User: The target is an Rrf2 family transcriptional regulator from Bacteroidota.

Target sequence: MSRIVNLSEAASIALHSMIIVARSKRMINLNEIAEMMGTSKNHLAKITQILVKRNFLKSTRGPSGGFVLKKTADKISLLEIFECIEGSIENEGCPLDKQICPFGKCLMGNIFHKVTDEVKDYMRTQTLKDYIETGFNQNLKK

Starting minibinder sequence: SDDAEEYYKEAEKLIKKLKKTKPDKAKKVKKLLKKAKDGKEDADELIDALLDEADDNGGDDEYMRVLFAIHQFMNYNADD

This is the structural model for those sequences.
Amino acid sequence: MSRIVNLSEAASIALHSMIIVARSKRMINLNEIAEMMGTSKNHLAKITQILVKRNFLKSTRGPSGGFVLKKTADKISLLEIFECIEGSIENEGCPLDKQICPFGKCLMGNIFHKVTDEVKDYMRTQTLKDYIETGFNQNLKK
Amino acid sequence: SDDAEEYYKEAEKLIKKLKKTKPDKAKKVKKLLKKAKDGKEDADELIDALLDEADDNGGDDEYMRVLFAIHQFMNYNADD
């Protein structure tokens, strides 16, 4: 399958699990999140541990425990979550890396930079609050 | 926000119920809810206070529901 933009499974799990926690009407545990997402409990556990370590989530103890946001939803951008998992989004050089183009201009250079900038800017401006207040639960299409 | 008002009303309802069985805990969370409503205090400090109470009281389901309601009120009330 060919894609111009690629979101890793780990980044997808992190973003969706954070939104699920932010929107939950009750305290929600690992098993419940994994069931809602249809994902491996082991993979989700690894990702949520990173999110806890980086102060995006708190895991509370006990039979009534679960995950909650460590900061208010308006303070957590999609970009912060993405970069927590994947590292900084790079917008430099040729996307094919290590290739020396024989021409005076890159065949693909400005379009990949433009797309990268647009995605980064979108994620920077979106916070979890945007996904808990807007009727997002009724329609995922924006 | 309608969701913020919903969580605020939920917290008030649960605190009234909690007061009948655990008045000291009800008093504590009533103060936390007032601080969250007032918005005068640092939200990060209030979140930390709520989470400390949750860590200390994980076996008390009724109390945890109150703490969660206050936390969600803060999430939905941000920028209001």
């Amino acid at each position: 399958m060919s894609r111009i933009v690629n979101l890793s499974e780990a980044a997808s799990i992190a973003l969706h699990s954070m939104i699920i926690v932010a929107r939950s009407k009750r305290m929600i545990n690992l098993n419940e999140i994994a069931e809602m997402m249809g994902t491996s409990k082991n993979h989700l556990a690894k990702i949520t541990q990173i999110l806890v370590k980086r102060n995006f989530l708190k895991s509370t103890r006990g039979p009534s425990g679960g995950f909650v946001l460590k900061k208010t939803a308006d303070k957590i951008s999609l970009l912060e979550i993405f970069e927590c998992i994947e590292g900084s989004i790079e917008n430099e050089g040729c996307p094919l890396d290590k290739q020396i183009c024989p021409f005076g201009k890159c065949l693909m250079g400005n379009i990949f930079h433009k797309v990268t900038d647009e995605v980064k800017d979108y994620m920077r401006t979106q916070t979890l609050k945007d996904y808990i207040e807007t009727g997002f639960n009724q329609n995922l299409k924006k | 926000s309608d969701d913020a008002e919903e969580y605020y009303k939920e917290a008030e309802k649960l605190i009234k119920k909690l007061k009948k069985t655990k008045p000291d805990k009800a008093k504590k969370v009533k103060k936390l809810l007032k601080k969250a409503k007032d918005g005068k205090e640092d939200a990060d400090e209030l979140i930390d206070a709520l989470l400390d109470e949750a860590d200390d009281n994980g076996g008390d389901d009724e109390y945890m529901r109150v703490l969660f309601a206050i936390h969600q009120f803060m999430n939905y009330n941000a920028d209001d």

Expert: All structures and binding effects here are computed estimates, with no experimental test behind them.

User: What does the binder mutation A43L do to complex formation with the target?

Expert: Complex formation is predicted to be strongly disfavoured. Ala43, on the binder's third helix, only grazes target Thr72 and Lys75, and the leucine variant has no reliable bound arrangement. A larger side chain may not fit there. The starting design stays.

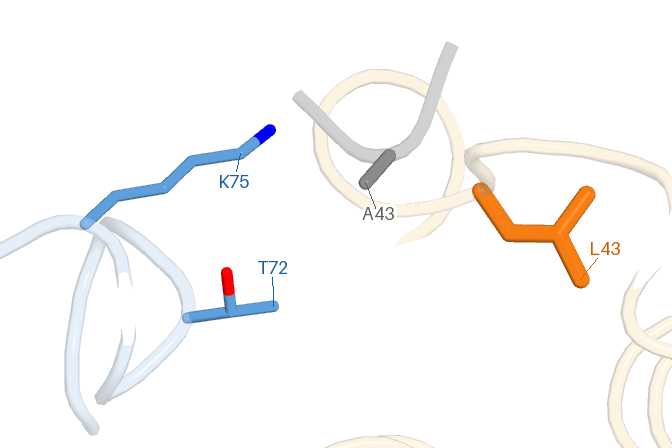
A43L beside target Thr72 and Lys75, with the old side chain in gray, the new one in orange and target residues in blue. These views use one predicted model apiece and draw its polar contacts as dashes; a bond that most other predictions lack is treated as absent in the text.

User: Is I47M predicted to strengthen or weaken binding?

Expert: It is predicted to strengthen it. On the binder's third helix, Ile47 rests against target Lys70 and Thr72, whereas methionine meets Lys71 and Thr72. Binder Met64 and His71 also gain packing against target Thr60 and Val68, respectively, although binder Asp79 comes near the like charge of target Glu133. The flexible, unbranched methionine may let the helices settle better. This becomes the best design so far.

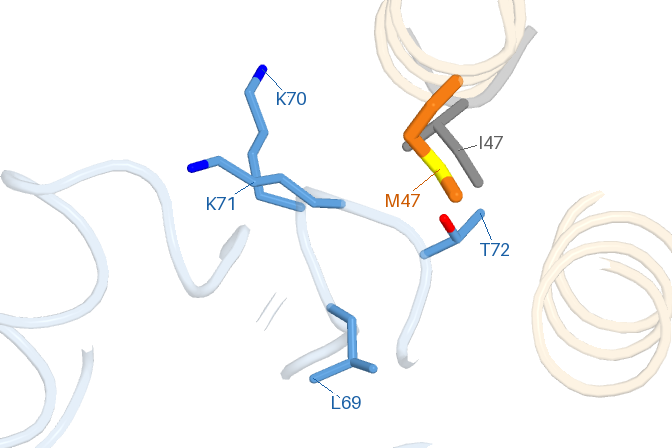
I47M with target Leu69, Lys70, Lys71 and Thr72.

User: What happens to affinity when A78V is introduced?

Expert: Predicted affinity falls. Ala78, in the binder's tail, sits against target Thr72 and Asp74. Valine trades Thr72 for packing and a backbone hydrogen bond with target Lys129, but binder Asn75, Tyr76 and Asp79 lose contacts with that lysine. The branched side chain seems to shift the tail, and alanine is kept.

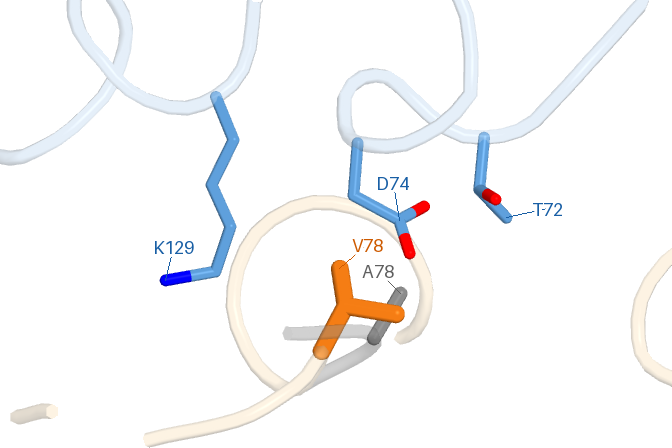
A78V with target Thr72, Asp74 and Lys129.

User: Does the D79N variant hold on to the target more tightly?

Expert: Seemingly not; its modelled grip loosens. Asp79 in the binder's tail forms a salt bridge with target Lys129, while the neutral asparagine lies against target Asp74 instead. Binder Asn75 loses its backbone hydrogen bond to that lysine as Ala78 gains one. Losing the charge pair probably outweighs any relief from repulsion by target Glu133, so aspartate stays.

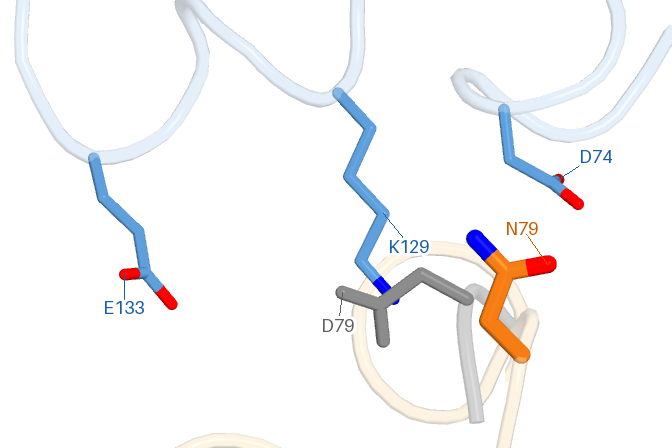
D79N with target Asp74, Lys129 and Glu133.

User: Is binding preserved in the E5D/M47L/A78P variant?

Expert: No, it is predicted to be greatly reduced, and the set is dropped. Beforehand, binder Glu5 on the first helix has no lasting target contact, Met47 meets target Lys71 and Thr72, and binder Ala78 meets target Thr72 and Asp74. The variant cannot be placed on the target with confidence. Proline could constrain the tail, but this round cannot single out a cause.

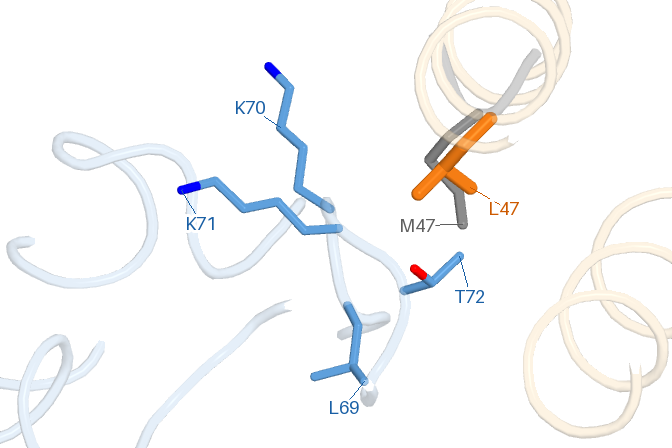
M47L with target Leu69, Lys70, Lys71 and Thr72.

User: Does A54M improve binding?

Expert: Yes, according to the prediction. Ala54 on the binder's third helix hardly reaches target Thr60, while methionine lies against both Thr60 and target Met27, plausibly filling spare room with a nonpolar chain. Binder Gln72 gains a hydrogen bond to the backbone of target Ala22. Although binder Asp48 loses its salt bridge to target Lys70 and binder Met64 gives up its packing with target Met27 and Thr60, A54M is carried forward.

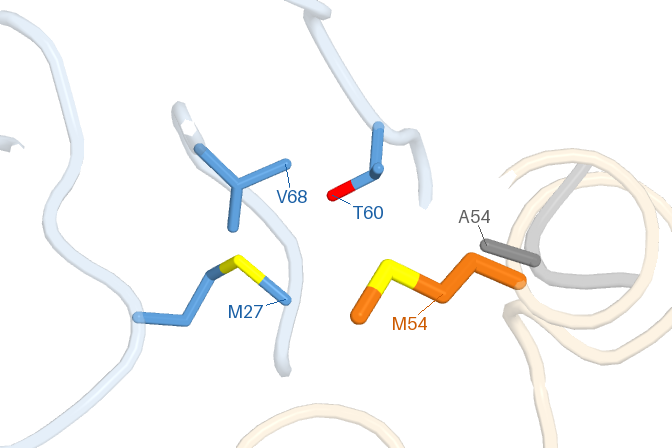
A54M with target Met27, Thr60 and Val68.

User: Predict the effect of L51F on complex formation.

Expert: Complex formation is predicted to be disfavoured, so leucine stays. Either side chain at this third-helix position leans on target Lys58 and Lys70. Elsewhere, despite some new contacts, binder Asp44 loses its salt bridge to target Lys75, and binder Gln72 its hydrogen bond to target Ala22. The bulkier ring may nudge the binder out of register.

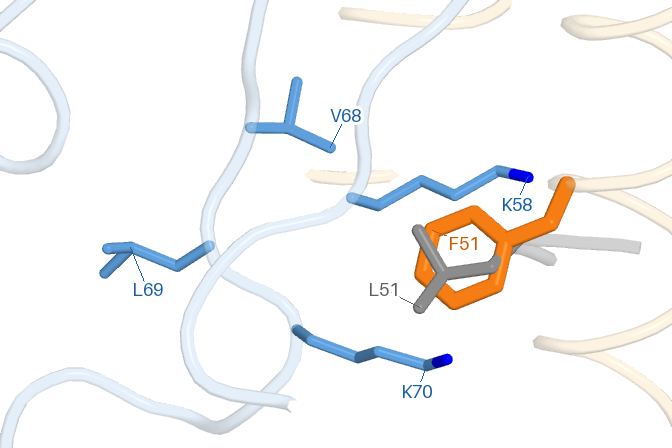
L51F with target Lys58, Val68, Leu69 and Lys70.

User: Is D3Y/D44Q/E62D expected to strengthen or weaken binding?

Expert: It is expected to weaken it sharply, and is not kept. Before the change, binder Asp3 hydrogen-bonds to target Thr134, binder Asp44 pairs with target Lys75, and binder Glu62 makes no consistent contact. No dependable complex emerges afterwards, so the contacts cannot show which mutation is responsible.

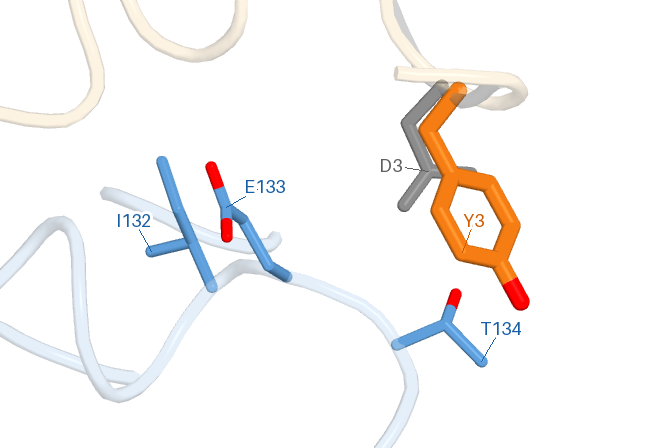
D3Y with target Ile132, Glu133 and Thr134, the variant overlaid on the earlier design's pose.

User: How does affinity respond to E10R?

Expert: Computed affinity falls. Glu10 on the binder's first helix has no steady partner on the target, and arginine merely brushes target Lys25. Binder Met64 regains target Met27, but binder Asp3 and Gln72 lose hydrogen bonds to target Thr134 and Ala22, respectively. Placing a positive charge near a lysine may be unfavourable. Glutamate stays.

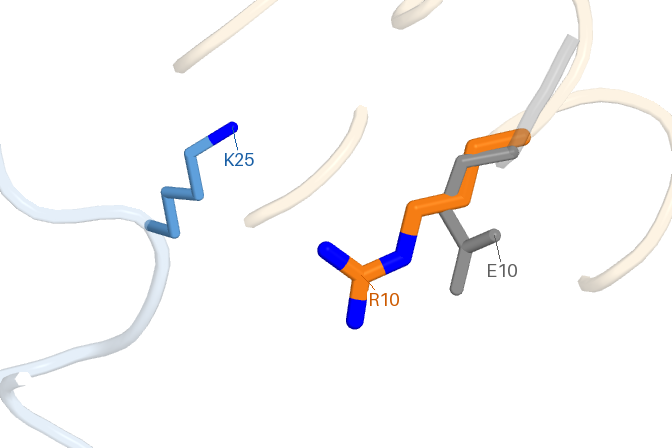
E10R with target Lys25.

User: Does the F68W variant grip the target more tightly?

Expert: Seemingly not; its predicted grip loosens greatly. Phe68 on the binder's fourth helix nestles among target Lys25, Arg26, Met27 and Val68. Tryptophan loses Val68, binder Met54 loses target Met27, and binder Gln72 and Tyr76 lose hydrogen bonds to the backbones of target Ala22 and Ile132. The larger ring probably disturbs the surrounding fit, so phenylalanine is retained.

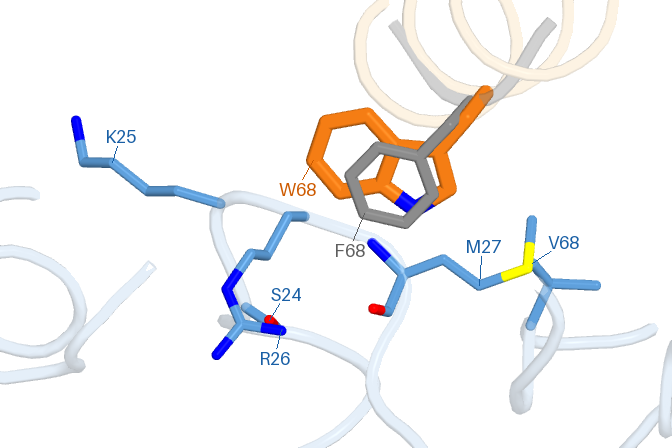
F68W with target Ser24, Lys25, Arg26, Met27 and Val68.

User: Is binding preserved with D2P/D44Q/D61P?

Expert: It is predicted to be preserved and improved. On the binder's third helix, Gln44 replaces the salt bridge to target Lys75 with a hydrogen bond to the backbone of target Lys70. Binder Pro61 only skims target Ser64, to which the aspartate was hydrogen-bonded, and binder position 2 has no steady contact either way. Both prolines lie near helix starts, where their rigidity may help, but the credit belongs to the set. This is now the best design so far.

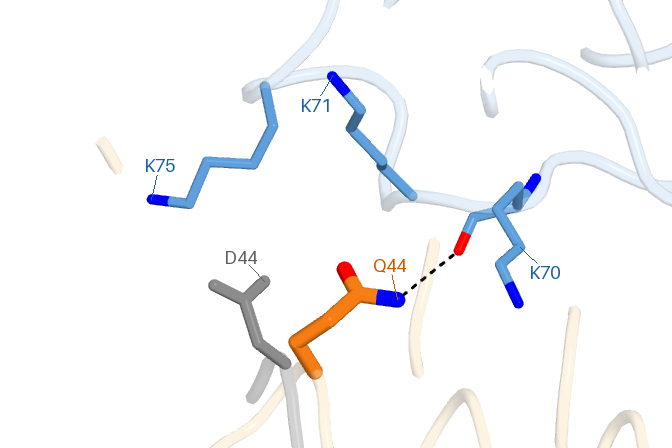
D44Q with target Lys70, Lys71 and Lys75.

User: Does M54A/H71L/A78Q improve binding?

Expert: No, it makes predicted binding much worse and is discarded. Binder Ala54 keeps target Thr60 but no longer reaches Met27 or Val68. His71 on the binder's fourth helix touches target Val68 and Leu69 and hydrogen-bonds to the latter's backbone; leucine, whose side chain cannot make that bond, keeps none of this. Binder Gln78 retains alanine's contacts. The losses at 54 and 71 are plausible causes, though this round does not separate them.

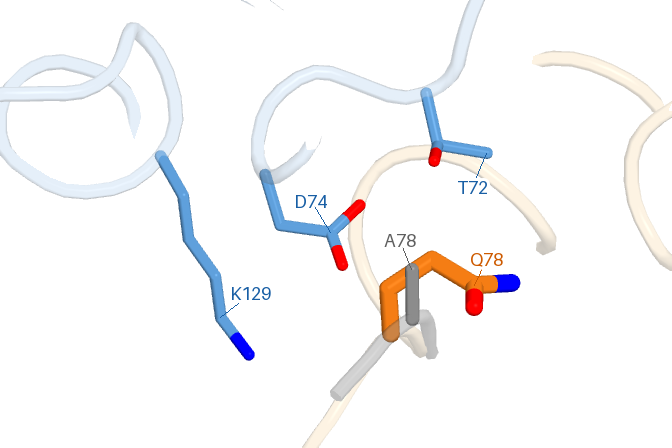
A78Q with target Thr72, Asp74 and Lys129.

User: What is the outlook for complex formation with M47F/D48L/Y76D?

Expert: It is predicted to be heavily disfavoured. Binder Phe47 makes fuller contact than methionine along target Leu69 to Thr72, but binder Leu48 removes a negative charge near target Lys70. On the fourth helix, replacing binder Tyr76 sacrifices packing against target Ile132 and Glu133 and a hydrogen bond to the Ile132 backbone. Binder Gln44 and Met54 lose contacts too. The added packing apparently cannot compensate, and none of these mutations is kept.

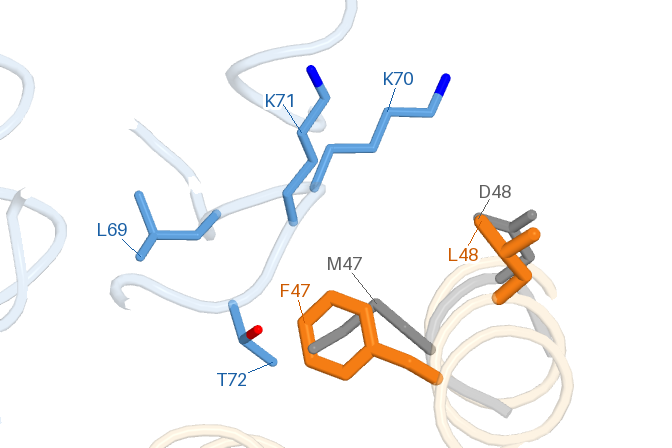
M47F/D48L with target Leu69, Lys70, Lys71 and Thr72.

User: Is Q72T predicted to strengthen or weaken binding?

Expert: Neither; predicted binding stays about the same. Gln72 on the binder's fourth helix hydrogen-bonds to the backbone of target Ser24, while the shorter threonine has no lasting contact. A new hydrogen bond between binder Tyr7 and target Lys25 may offset the loss. Glutamine stays.

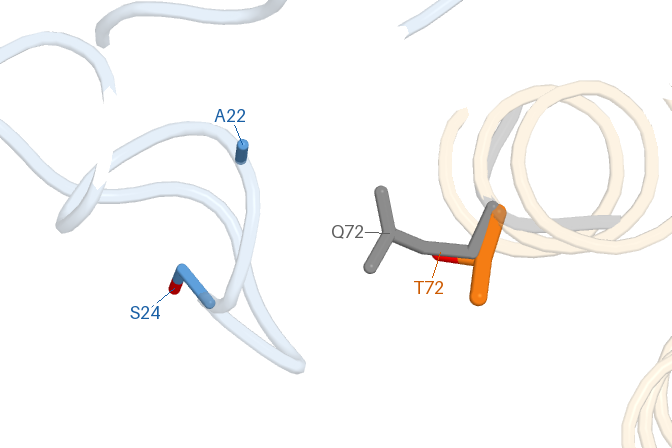
Q72T with target Ala22 and Ser24.

User: What happens to affinity with D3Y/G59D/V66A?

Expert: Predicted affinity rises, making this the best design so far. Asp3 on the binder's first helix only grazes target Glu133 and Thr134, whereas tyrosine settles against Glu133. Binder loop position 59 stays in marginal contact with target Pro63, and binder position 66 has no steady contact before or after. Swapping an acid near a glutamate for a broad, neutral ring could explain the gain, but the mutations are not tested separately.

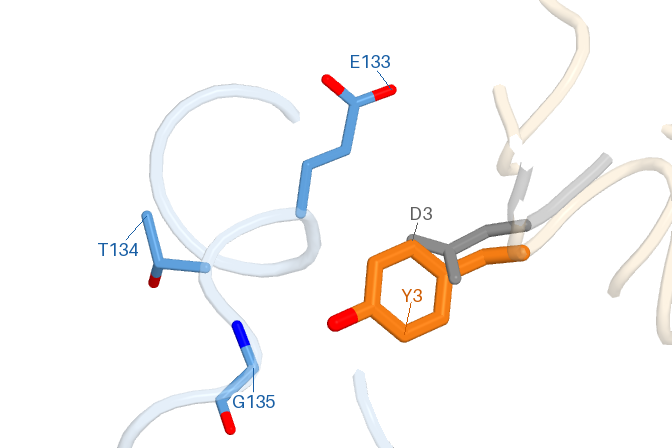
D3Y with target Glu133, Thr134 and Gly135.

User: Does Q44R/F68H/D79E hold the target more tightly?

Expert: Seemingly not; its modelled grip stays similar, and the set is not adopted. Binder Arg44 loses the hydrogen bond to target Lys70. Binder His68 keeps target Lys25, Arg26 and Met27 but not Val68, and binder Glu79, like aspartate, only skirts target Asp74 and Lys129. Binder Asp55 gains packing with target Arg61. Since histidine and tryptophan both lose Val68, bulk seems the likelier explanation for the tryptophan result.

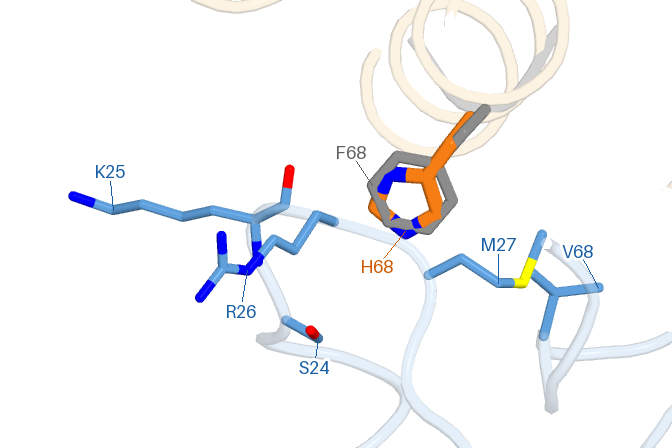
F68H with target Ser24, Lys25, Arg26, Met27 and Val68.

User: Is binding preserved in the D48L/Y76L/D80G variant?

Expert: No, it is predicted to drop steeply. Binder Asp48 pairs with target Lys70 in the best design so far, a salt bridge leucine cannot make. Binder Leu76 still meets target Ile132 but loses tyrosine's hydrogen bond to it and the contact with target Glu133. In the binder's tail, Gly80 adds a backbone hydrogen bond to target Asp74, while binder Asn75 and Ala78 lose contacts. The lost polar interactions may be the main cost, and the set is rejected.

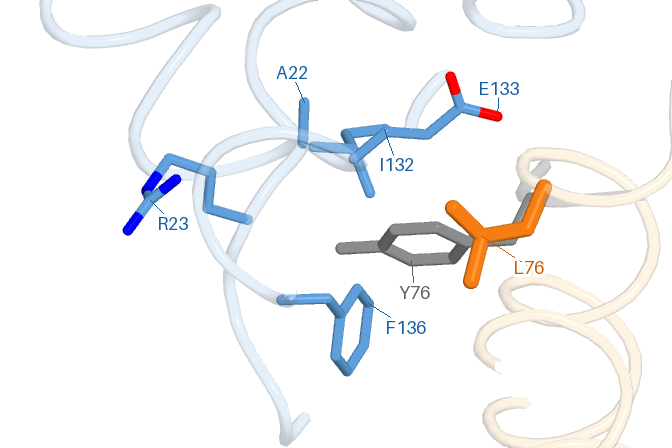
Y76L with target Ala22, Arg23, Ile132, Glu133 and Phe136.

User: Does Y3N/D55L/D79T improve binding?

Expert: No, computed binding is much worse, so nothing carries forward. Asp55 on the binder's third helix forms salt bridges with target Lys58 and Arg61; leucine has only packing and a backbone hydrogen bond with Arg61. Binder Asn3 gives up the ring's contact with target Glu133, and binder position 79 remains peripheral. Binder Met54, Tyr76 and Ala78 also lose contacts. The missing charge pairs are a likely contributor, though not an isolated one.

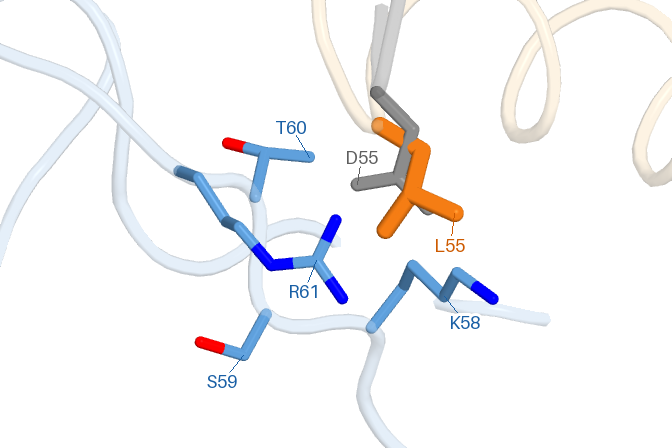
D55L with target Lys58, Ser59, Thr60 and Arg61.

User: Predict the effect of L51T on complex formation.

Expert: It is predicted to leave complex formation essentially unaffected. Binder Leu51 lies against target Lys58 and Lys70; threonine keeps the former contact and hydrogen-bonds to the latter. Binder Asp52 gains a salt bridge with target Lys58 and binder Met47 gains packing, while binder Met54 loses target Met27. The site appears to accept a small polar group more readily than a large ring. Leucine stays.

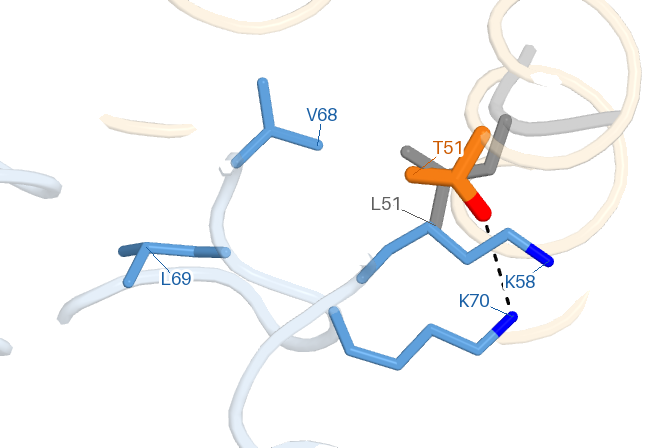
L51T with target Lys58, Val68, Leu69 and Lys70.

User: Which design is best overall?

Expert: The one carrying D2P/D3Y/D44Q/I47M/A54M/G59D/D61P/V66A. It is predicted to bind far better than the start, with a confidently modelled interface.

Its sequence is: SPYAEEYYKEAEKLIKKLKKTKPDKAKKVKKLLKKAKDGKEDAQELMDALLDEMDDNGDDPEYMRALFAIHQFMNYNADD

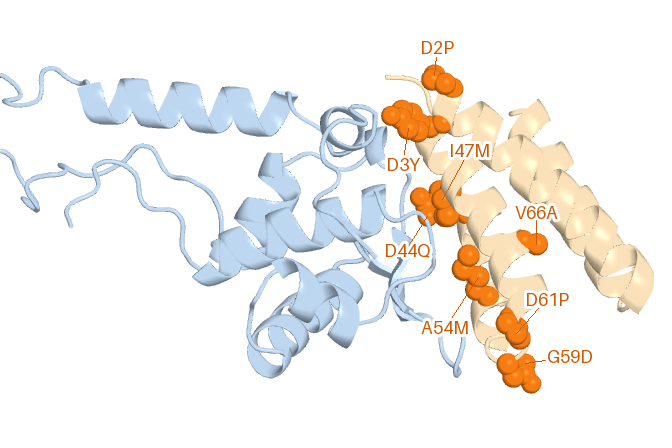
The final complex, with the target in pale blue, the binder in pale orange and side chains that differ from the start as orange spheres.

User: What does this target want from a binder?

Expert: The predictions favour an interface carried by the binder's third and fourth helices. On the third, they favour flexible methionines at 47 and 54, the latter reaching target Met27 and Thr60. Acids at binder 48 and 55 complement target Lys70, Lys58 and Arg61, and binder 51 takes leucine or threonine. On the fourth, they favour a moderately sized ring at 68 against target Lys25 to Met27, with binder His71 and Tyr76 combining packing and hydrogen bonds to the target backbone. Binder Gln72 is more replaceable, and the tail does best with a small residue at 78 and an acid at 79.

Support for binder Asp48, Asp55, His71 and Tyr76 comes from combined mutations, as does that for Tyr3, Gln44 and the helix-start prolines, so their individual roles are less certain. The predictions argue against extra bulk at binder 43, 51, 68 and 78, arginine at 10, and trading salt bridges or hydrogen bonds to the target backbone for purely nonpolar side chains.